# Nanobody design against Treponema BamD

The target is the outer membrane protein assembly factor BamD (BamD/ComL family) from Treponema, possibly a single domain of it. The site is mostly helical, with acidic and nonpolar side chains and a few loop residues.

Target sequence: MKVTSIKKIFITLALAAVFASCASTPKEIPQDLTAQELIQKGQTEFENGRYKASLRYYNAVTERFAGEPAVYVEATYEIGHLFMKQKKYDKAEAVFQDLIDLYAAAQPGTLPGSYRKLSELEMEKIQAKKQ

Starting nanobody (VHH): QVQLVESGGRLVQTGGSLRLSCAASGDTSSVVIFGWFRQAPGKEREFVAAIMSRTGLTYYADSVAGRFTISRDNAKNTVALQMNSLKPEDTAIYYCAAVVRLPSGDVIFYWGQGTQVTVSS

Folding the sequences together gives this model.
């Protein structure tokens, strides 16, 4: 008995995957997107499991809107959270610690929101994973 | 202890560019944030730019975002500020800063002596 039909199916699927892989070149992120649109696109890519693309959108926020405290700390936190979901705990720890240090160095009231506390909670989760 | 020495401040015309450099020495491995601040005559010292030591993420004051770029050369232990599209409002003494976190979680700042930038109209 021959198993050729299963091998043909796998070969066809492998060829399609190879061609799709060769065609997936990262797009340039439009310069006219708002911080909110970039954050939403980062979230969408994350929910679809496209972590490299998600990171590119969040990095665009921190690079293009580095003078807007609210969106900057949000995007920075999401970069750390993205690494947490990938179980890249050393990278996540670096991001959350940097955010905590930014809050410690900033004058009171110059950075909005609760991202300091959220980052501290993520640091606790990371320490639990290392035990 | 961290010692910081700025250089590169000079007179430039509106629309011009200038690169500041900050040489760091001492216990630089303990620094968590390098930054630039500035002080114009009659005004308080204000934040300009920061770079995080662990990730290299950068953060800017709104007034300079898109025009200024902070960078770090770990091999030379230097921090730079590239200033483009300069305006008269950018005229100030520019200070390099290093932030060190203490075991308590508090931070302390180390400052350079400053370098003068003057932007003529």
């Amino acid at each position: 008995m021959k198993v050729t039909s299963i091998k043909k199916i796998f070969i066809t699927l492998a060829l399609a995957a190879v061609f799709a892989s060769c065609a997936s070149t990262p797009k340039e992120i439009p310069q006219d997107l708002t911080a909110q649109e970039l954050i939403q696109k980062g979230q969408t890519e994350f929910e679809n499991g496209r972590y490299k693309a998600s990171l590119r959108y969040y990095n665009a926020v921190t690079e293009r809107f580095a003078g807007e405290p609210a969106v900057y700390v949000e995007a920075t936190y999401e970069i750390g959270h993205l690494f947490m979901k990938q179980k890249k705990y050393d990278k996540a720890e670096a991001v959350f610690q940097d955010l905590i240090d930014l809050y410690a160095a900033a004058q009171p009231g110059t950075l909005p929101g609760s991202y300091r506390k959220l980052s501290e909670l993520e640091m606790e989760k990371i320490q639990a994973k290392k035990q | 202890q961290v010692q910081l020495v700025e250089s590169g401040g000079r007179l430039v015309q509106t629309g011009g560019s200038l690169r500041l450099s900050c040489a760091a020495s001492g216990d630089t491995s303990s620094v968590v944030i390098f930054g630039w601040f500035r002080q114009a005559p009659g005004k308080e010292r204000e934040f300009v730019a920061a770079i995080m030591s662990r990730t290299g993420l950068t953060y800017y004051a709104d007034s300079v975002a898109g025009r200024f770029t902070i960078s770090r050369d770990n091999a030379k232990n230097t921090v730079a500020l590239q200033m483009n599209s300069l305006k008269p409002e950018d005229t100030a003494i520019y200070y390099c800063a290093a932030v060190v976190r203490l075991p308590s979680g508090d931070v302390i700042f180390y400052w350079g002596q400053g370098t003068q930038v003057t932007v003529s109209s």

Residues are numbered sequentially along each chain, not by an antibody scheme. All structures and binding effects here come from prediction rather than measurement. Each mutant is made from, and compared with, the best design so far, called the template. Edits are always to the binder.

## 1. R54T and L57I

In CDR2, R54 lies against target A94 and Q97 and forms salt bridges with D98 and D101, while L57 only grazes target T62, Y72 and T76. With both edits, the binder may well bind far less avidly. No reliable pose emerges. Losing the positive charge beside the aspartates is a likely cause, though the edits are not tested separately.

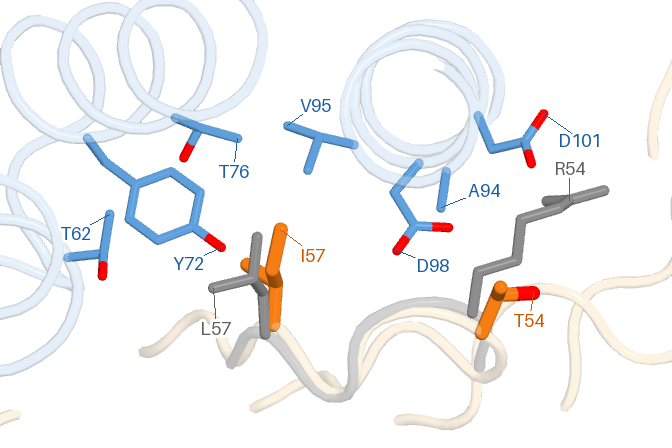
R54T and L57I laid onto the template's pose near target Y72, D98 and D101, with old side chains gray, new ones orange and target residues blue. Each close-up shows one of several predicted models, with close polar atoms joined by dashes; the discussion ignores those that don't recur across predictions.

## 2. Y59W

Y59 in CDR2 rests against target A66, Y72, L102 and L111. Swap in tryptophan and the binder ends up much weaker in the prediction. The model cannot place it with confidence, perhaps because the larger ring fits this mostly nonpolar patch poorly.

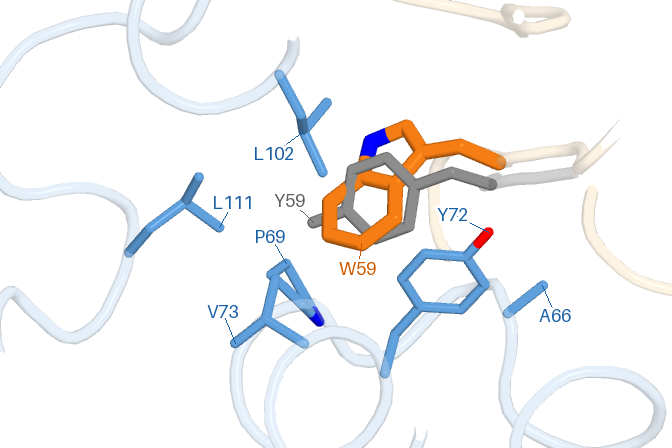
Y59W with target A66, Y72, L102 and L111.

## 3. I33L and V107P

I33 in CDR1 touches target D101, and V107 in CDR3 touches target A104. Together the edits are predicted to weaken binding greatly, and the pose is uncertain. Leucine moves a side-chain branch and proline constrains the backbone, so either could disturb its loop.

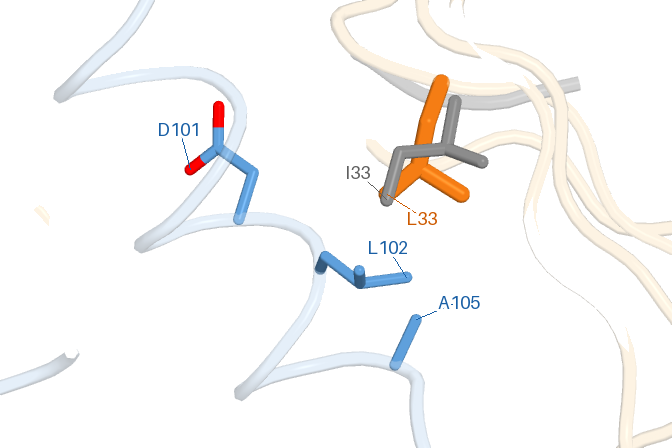
I33L with target D101, L102 and A105.

## 4. R54Y and Y59H

These edits replace the arginine that pairs with target D98 and D101 and the tyrosine beside target Y72 and L111. Against the template, the computed binding is far weaker. No dependable complex is found. Tyrosine cannot form salt bridges and histidine offers less nonpolar surface, so both edits may contribute.

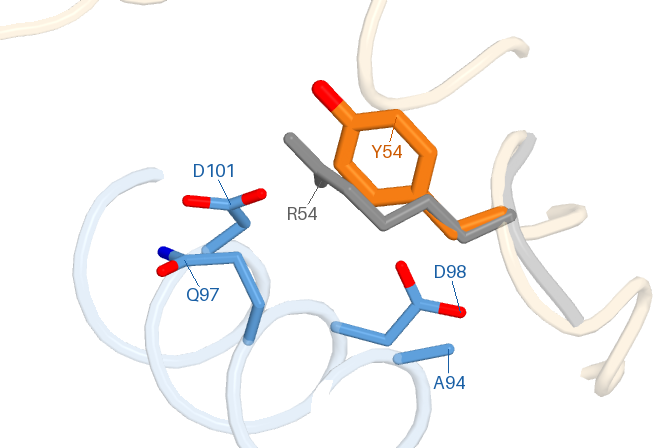
R54Y laid onto the template's pose, with target A94, Q97, D98 and D101.

## 5. R54N and R101T

Binder R101, in CDR3, lies along target Q97 and, like R54, forms a salt bridge with target D101. It seems from the model that this mutant binds much less strongly than the template. N54 still touches target A94 and hydrogen-bonds to D98, while T101 merely brushes target D101 and A104. Neutral hydrogen bonds apparently cannot make up for the lost charge pairs.

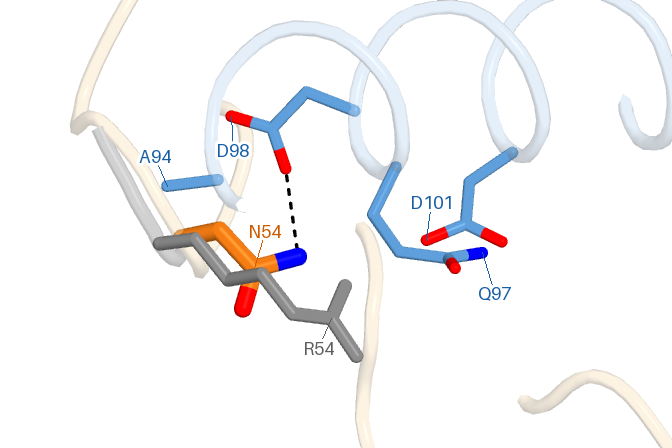
R54N with target A94, Q97, D98 and D101.

## 6. R101N

Here R101, the partner of target Q97 and D101, changes alone. The sequence containing R101N is expected to bind far more loosely. It has no well-defined pose even with R54 intact, which suggests that asparagine lacks the reach and charge needed here.

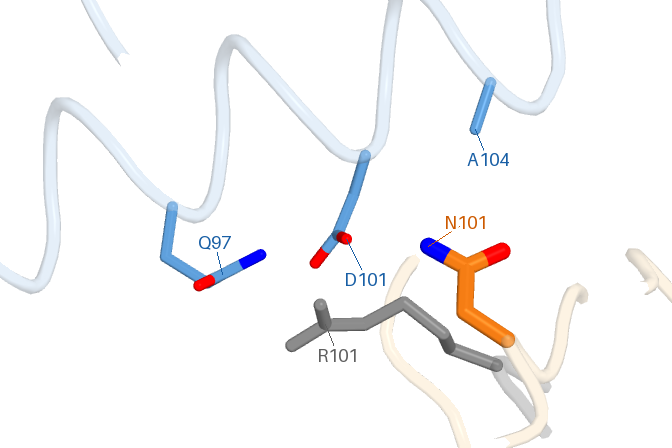
R101N laid onto the template's pose, with target Q97, D101 and A104.

## 7. V99I

V99 in CDR3 sits against target A105. With V99I, the binder may well bind about as before. I99 only skims A105, and elsewhere binder Y59 gains contact with target P69. A slightly larger aliphatic side chain seems tolerated without benefit, and the template keeps valine.

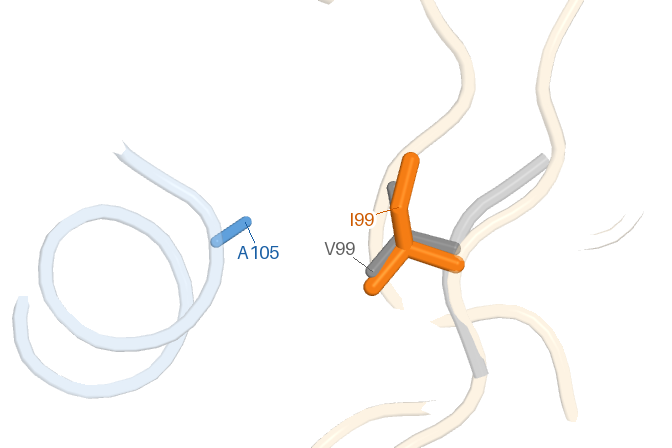
V99I with target A105.

## 8. R101S and V107I

In CDR3, R101 pairs with target D101 and V107 meets target A104. Swap in serine and isoleucine, and the modelled binder ends up far weaker. Its placement is unresolved. Given the R101N result, the missing arginine could explain this, leaving the effect of V107I unknown.

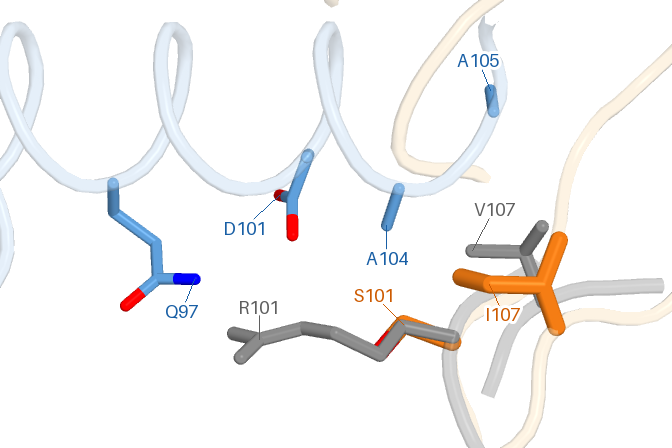
R101S and V107I with target Q97, D101, A104 and A105.

## 9. I108T

I108 in CDR3 makes no lasting contact with the target. I108T improves predicted binding and is carried into the template. T108 stays off the target too, so contacts do not explain the gain. An effect on the loop's shape is one possibility.

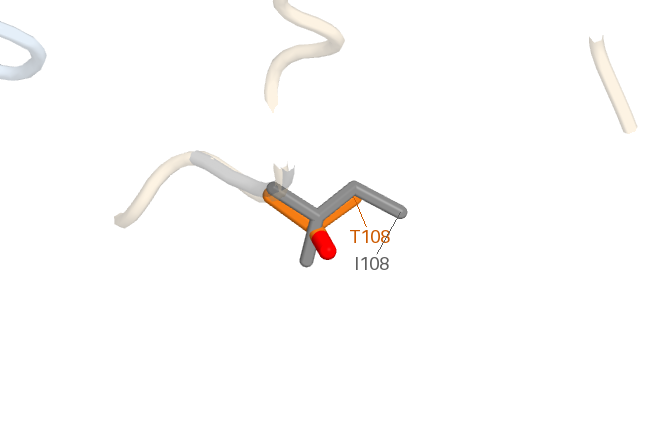
I108T, with no target residue close enough to draw.

## 10. T55L and Y59W

T55 in CDR2 nestles against target A94, V95 and D98, making backbone and side-chain hydrogen bonds to D98. Y59 now touches target A66, P69, Y72 and L111. Against the template, this pair is predicted to be much weaker. No trustworthy pose results. Leucine lacks threonine's hydroxyl, but Y59W was already costly alone, so the share due to T55L is unclear.

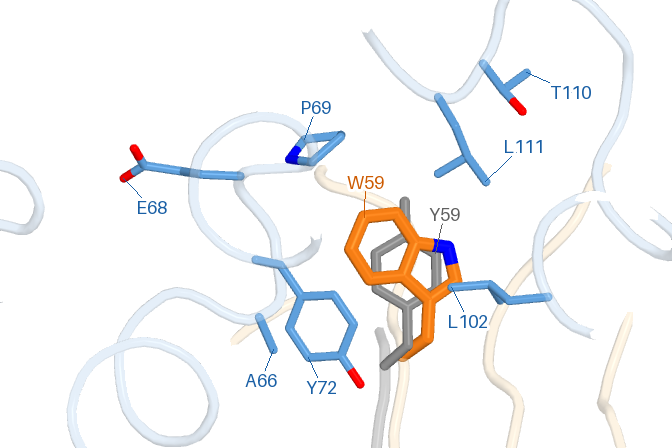
Y59W with target A66, P69, Y72 and L111.

## 11. V99H

V99 provides a small nonpolar contact with target A105. The V99H mutant seems, by computation, to bind far less strongly than the template. The model settles on no clear arrangement. Since isoleucine is tolerated, the ring shape or polarity of histidine is probably the difficulty.

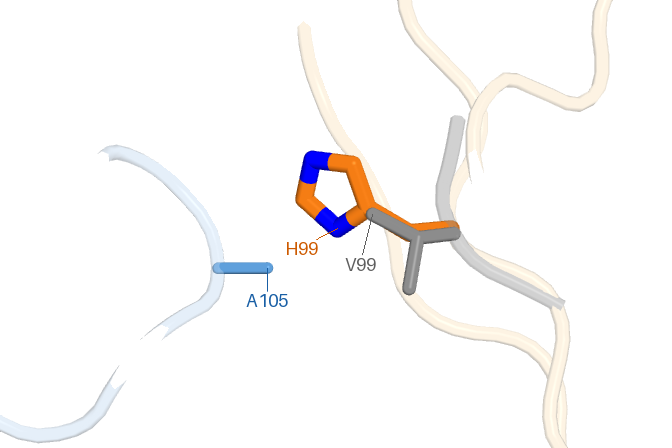
V99H laid onto the template's pose, with target A105.

## 12. T55A and Y59R

T55 hydrogen-bonds to target D98, and Y59 spans target A66, P69, Y72 and L111. The sequence containing both edits is predicted to bind more loosely. A55 keeps target A94, V95 and the backbone bond to D98 but loses the side-chain bond, and R59 contacts just Y72 and L102. Binder R54 gains a backbone hydrogen bond to target D98, while binder V99 and F109 lose target A105. The missing hydroxyl and the reduced nonpolar contact could both matter.

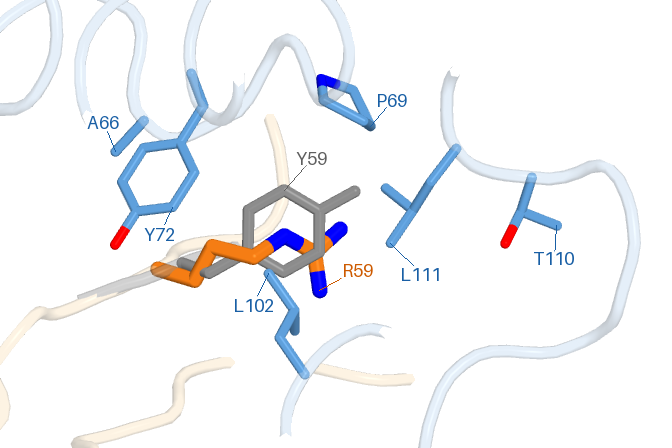
Y59R with target A66, P69, Y72, L102 and L111.

## 13. I33L

I33, which touches target D101, now changes alone. With I33L, the binder may well bind much less avidly. The pose is again uncertain, so this edit could account for mutant 3 without the proline. The two residues are isomers, which points to shape rather than size.

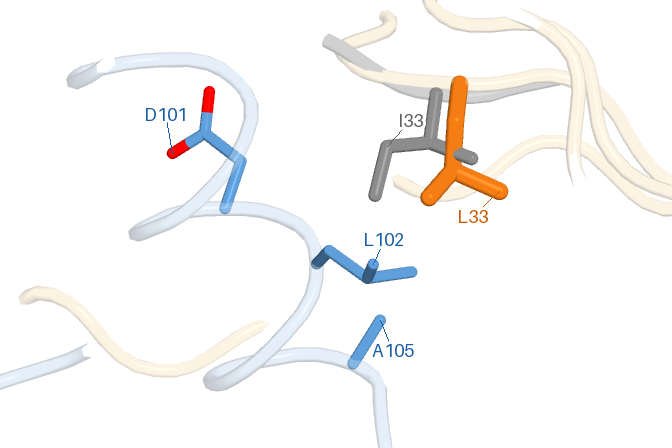
I33L with target D101, L102 and A105.

## 14. M52L and V107I

M52 in CDR2 lies against target D98 and L102, and V107 now touches target A104 and A105. Swap in both edits and the binder ends up stronger in the prediction, becoming the template. L52 keeps the same partners, I107 keeps only A104, and binder R54 gains a backbone hydrogen bond to target D98. Less flexible leucine may seat CDR2 better, but neither edit can be credited alone.

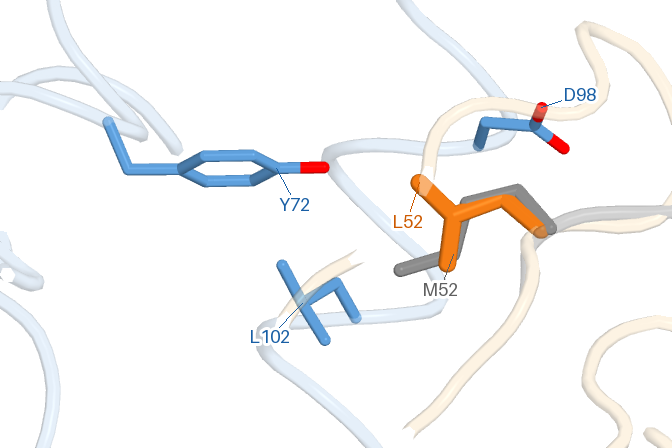
M52L with target Y72, D98 and L102.

## 15. S53L

S53 in CDR2 makes only glancing contact with target D98. S53L improves computed binding and is kept. L53 is just as marginal to D98, so the contacts leave the gain unexplained. It may steady the loop next to R54.

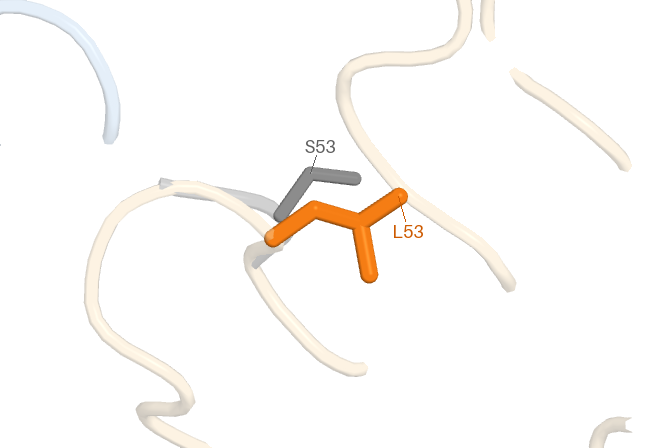
S53L, with no target residue close enough to draw.

## The best design

The best design combines M52L, S53L, V107I and I108T. It is predicted to bind far better than the starting nanobody, with a confidently modelled interface.

Final sequence: QVQLVESGGRLVQTGGSLRLSCAASGDTSSVVIFGWFRQAPGKEREFVAAILLRTGLTYYADSVAGRFTISRDNAKNTVALQMNSLKPEDTAIYYCAAVVRLPSGDITFYWGQGTQVTVSS

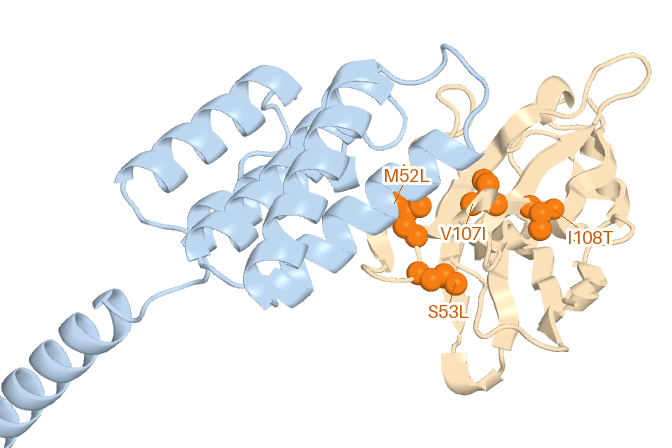
The final complex, with the target pale blue, the binder pale orange and side chains that differ from the start as orange spheres.

## What this target wants

The predictions favor arginines at binder 54 and 101, facing target D98 and D101. Every mutant lacking either fares much worse, although only R101 is changed alone. They also favor keeping T55, whose hydroxyl bonds to target D98, and Y59, which meets target Y72, L102 and L111. Binder T58 and framework Y60 add backbone hydrogen bonds to target Y72 and A66, but are untested.

Nonpolar residues complete the interface. The binder has V32 and I33 at target D101, L52 at L102, V99 and F109 at A105, and I107 at A104. The predicted gains come from the conservative pair at 52 and 107 and from two peripheral edits, L53 and T108. The predictions argue against neutralizing the arginines, and against leucine at 33, tryptophan at 59 or histidine at 99.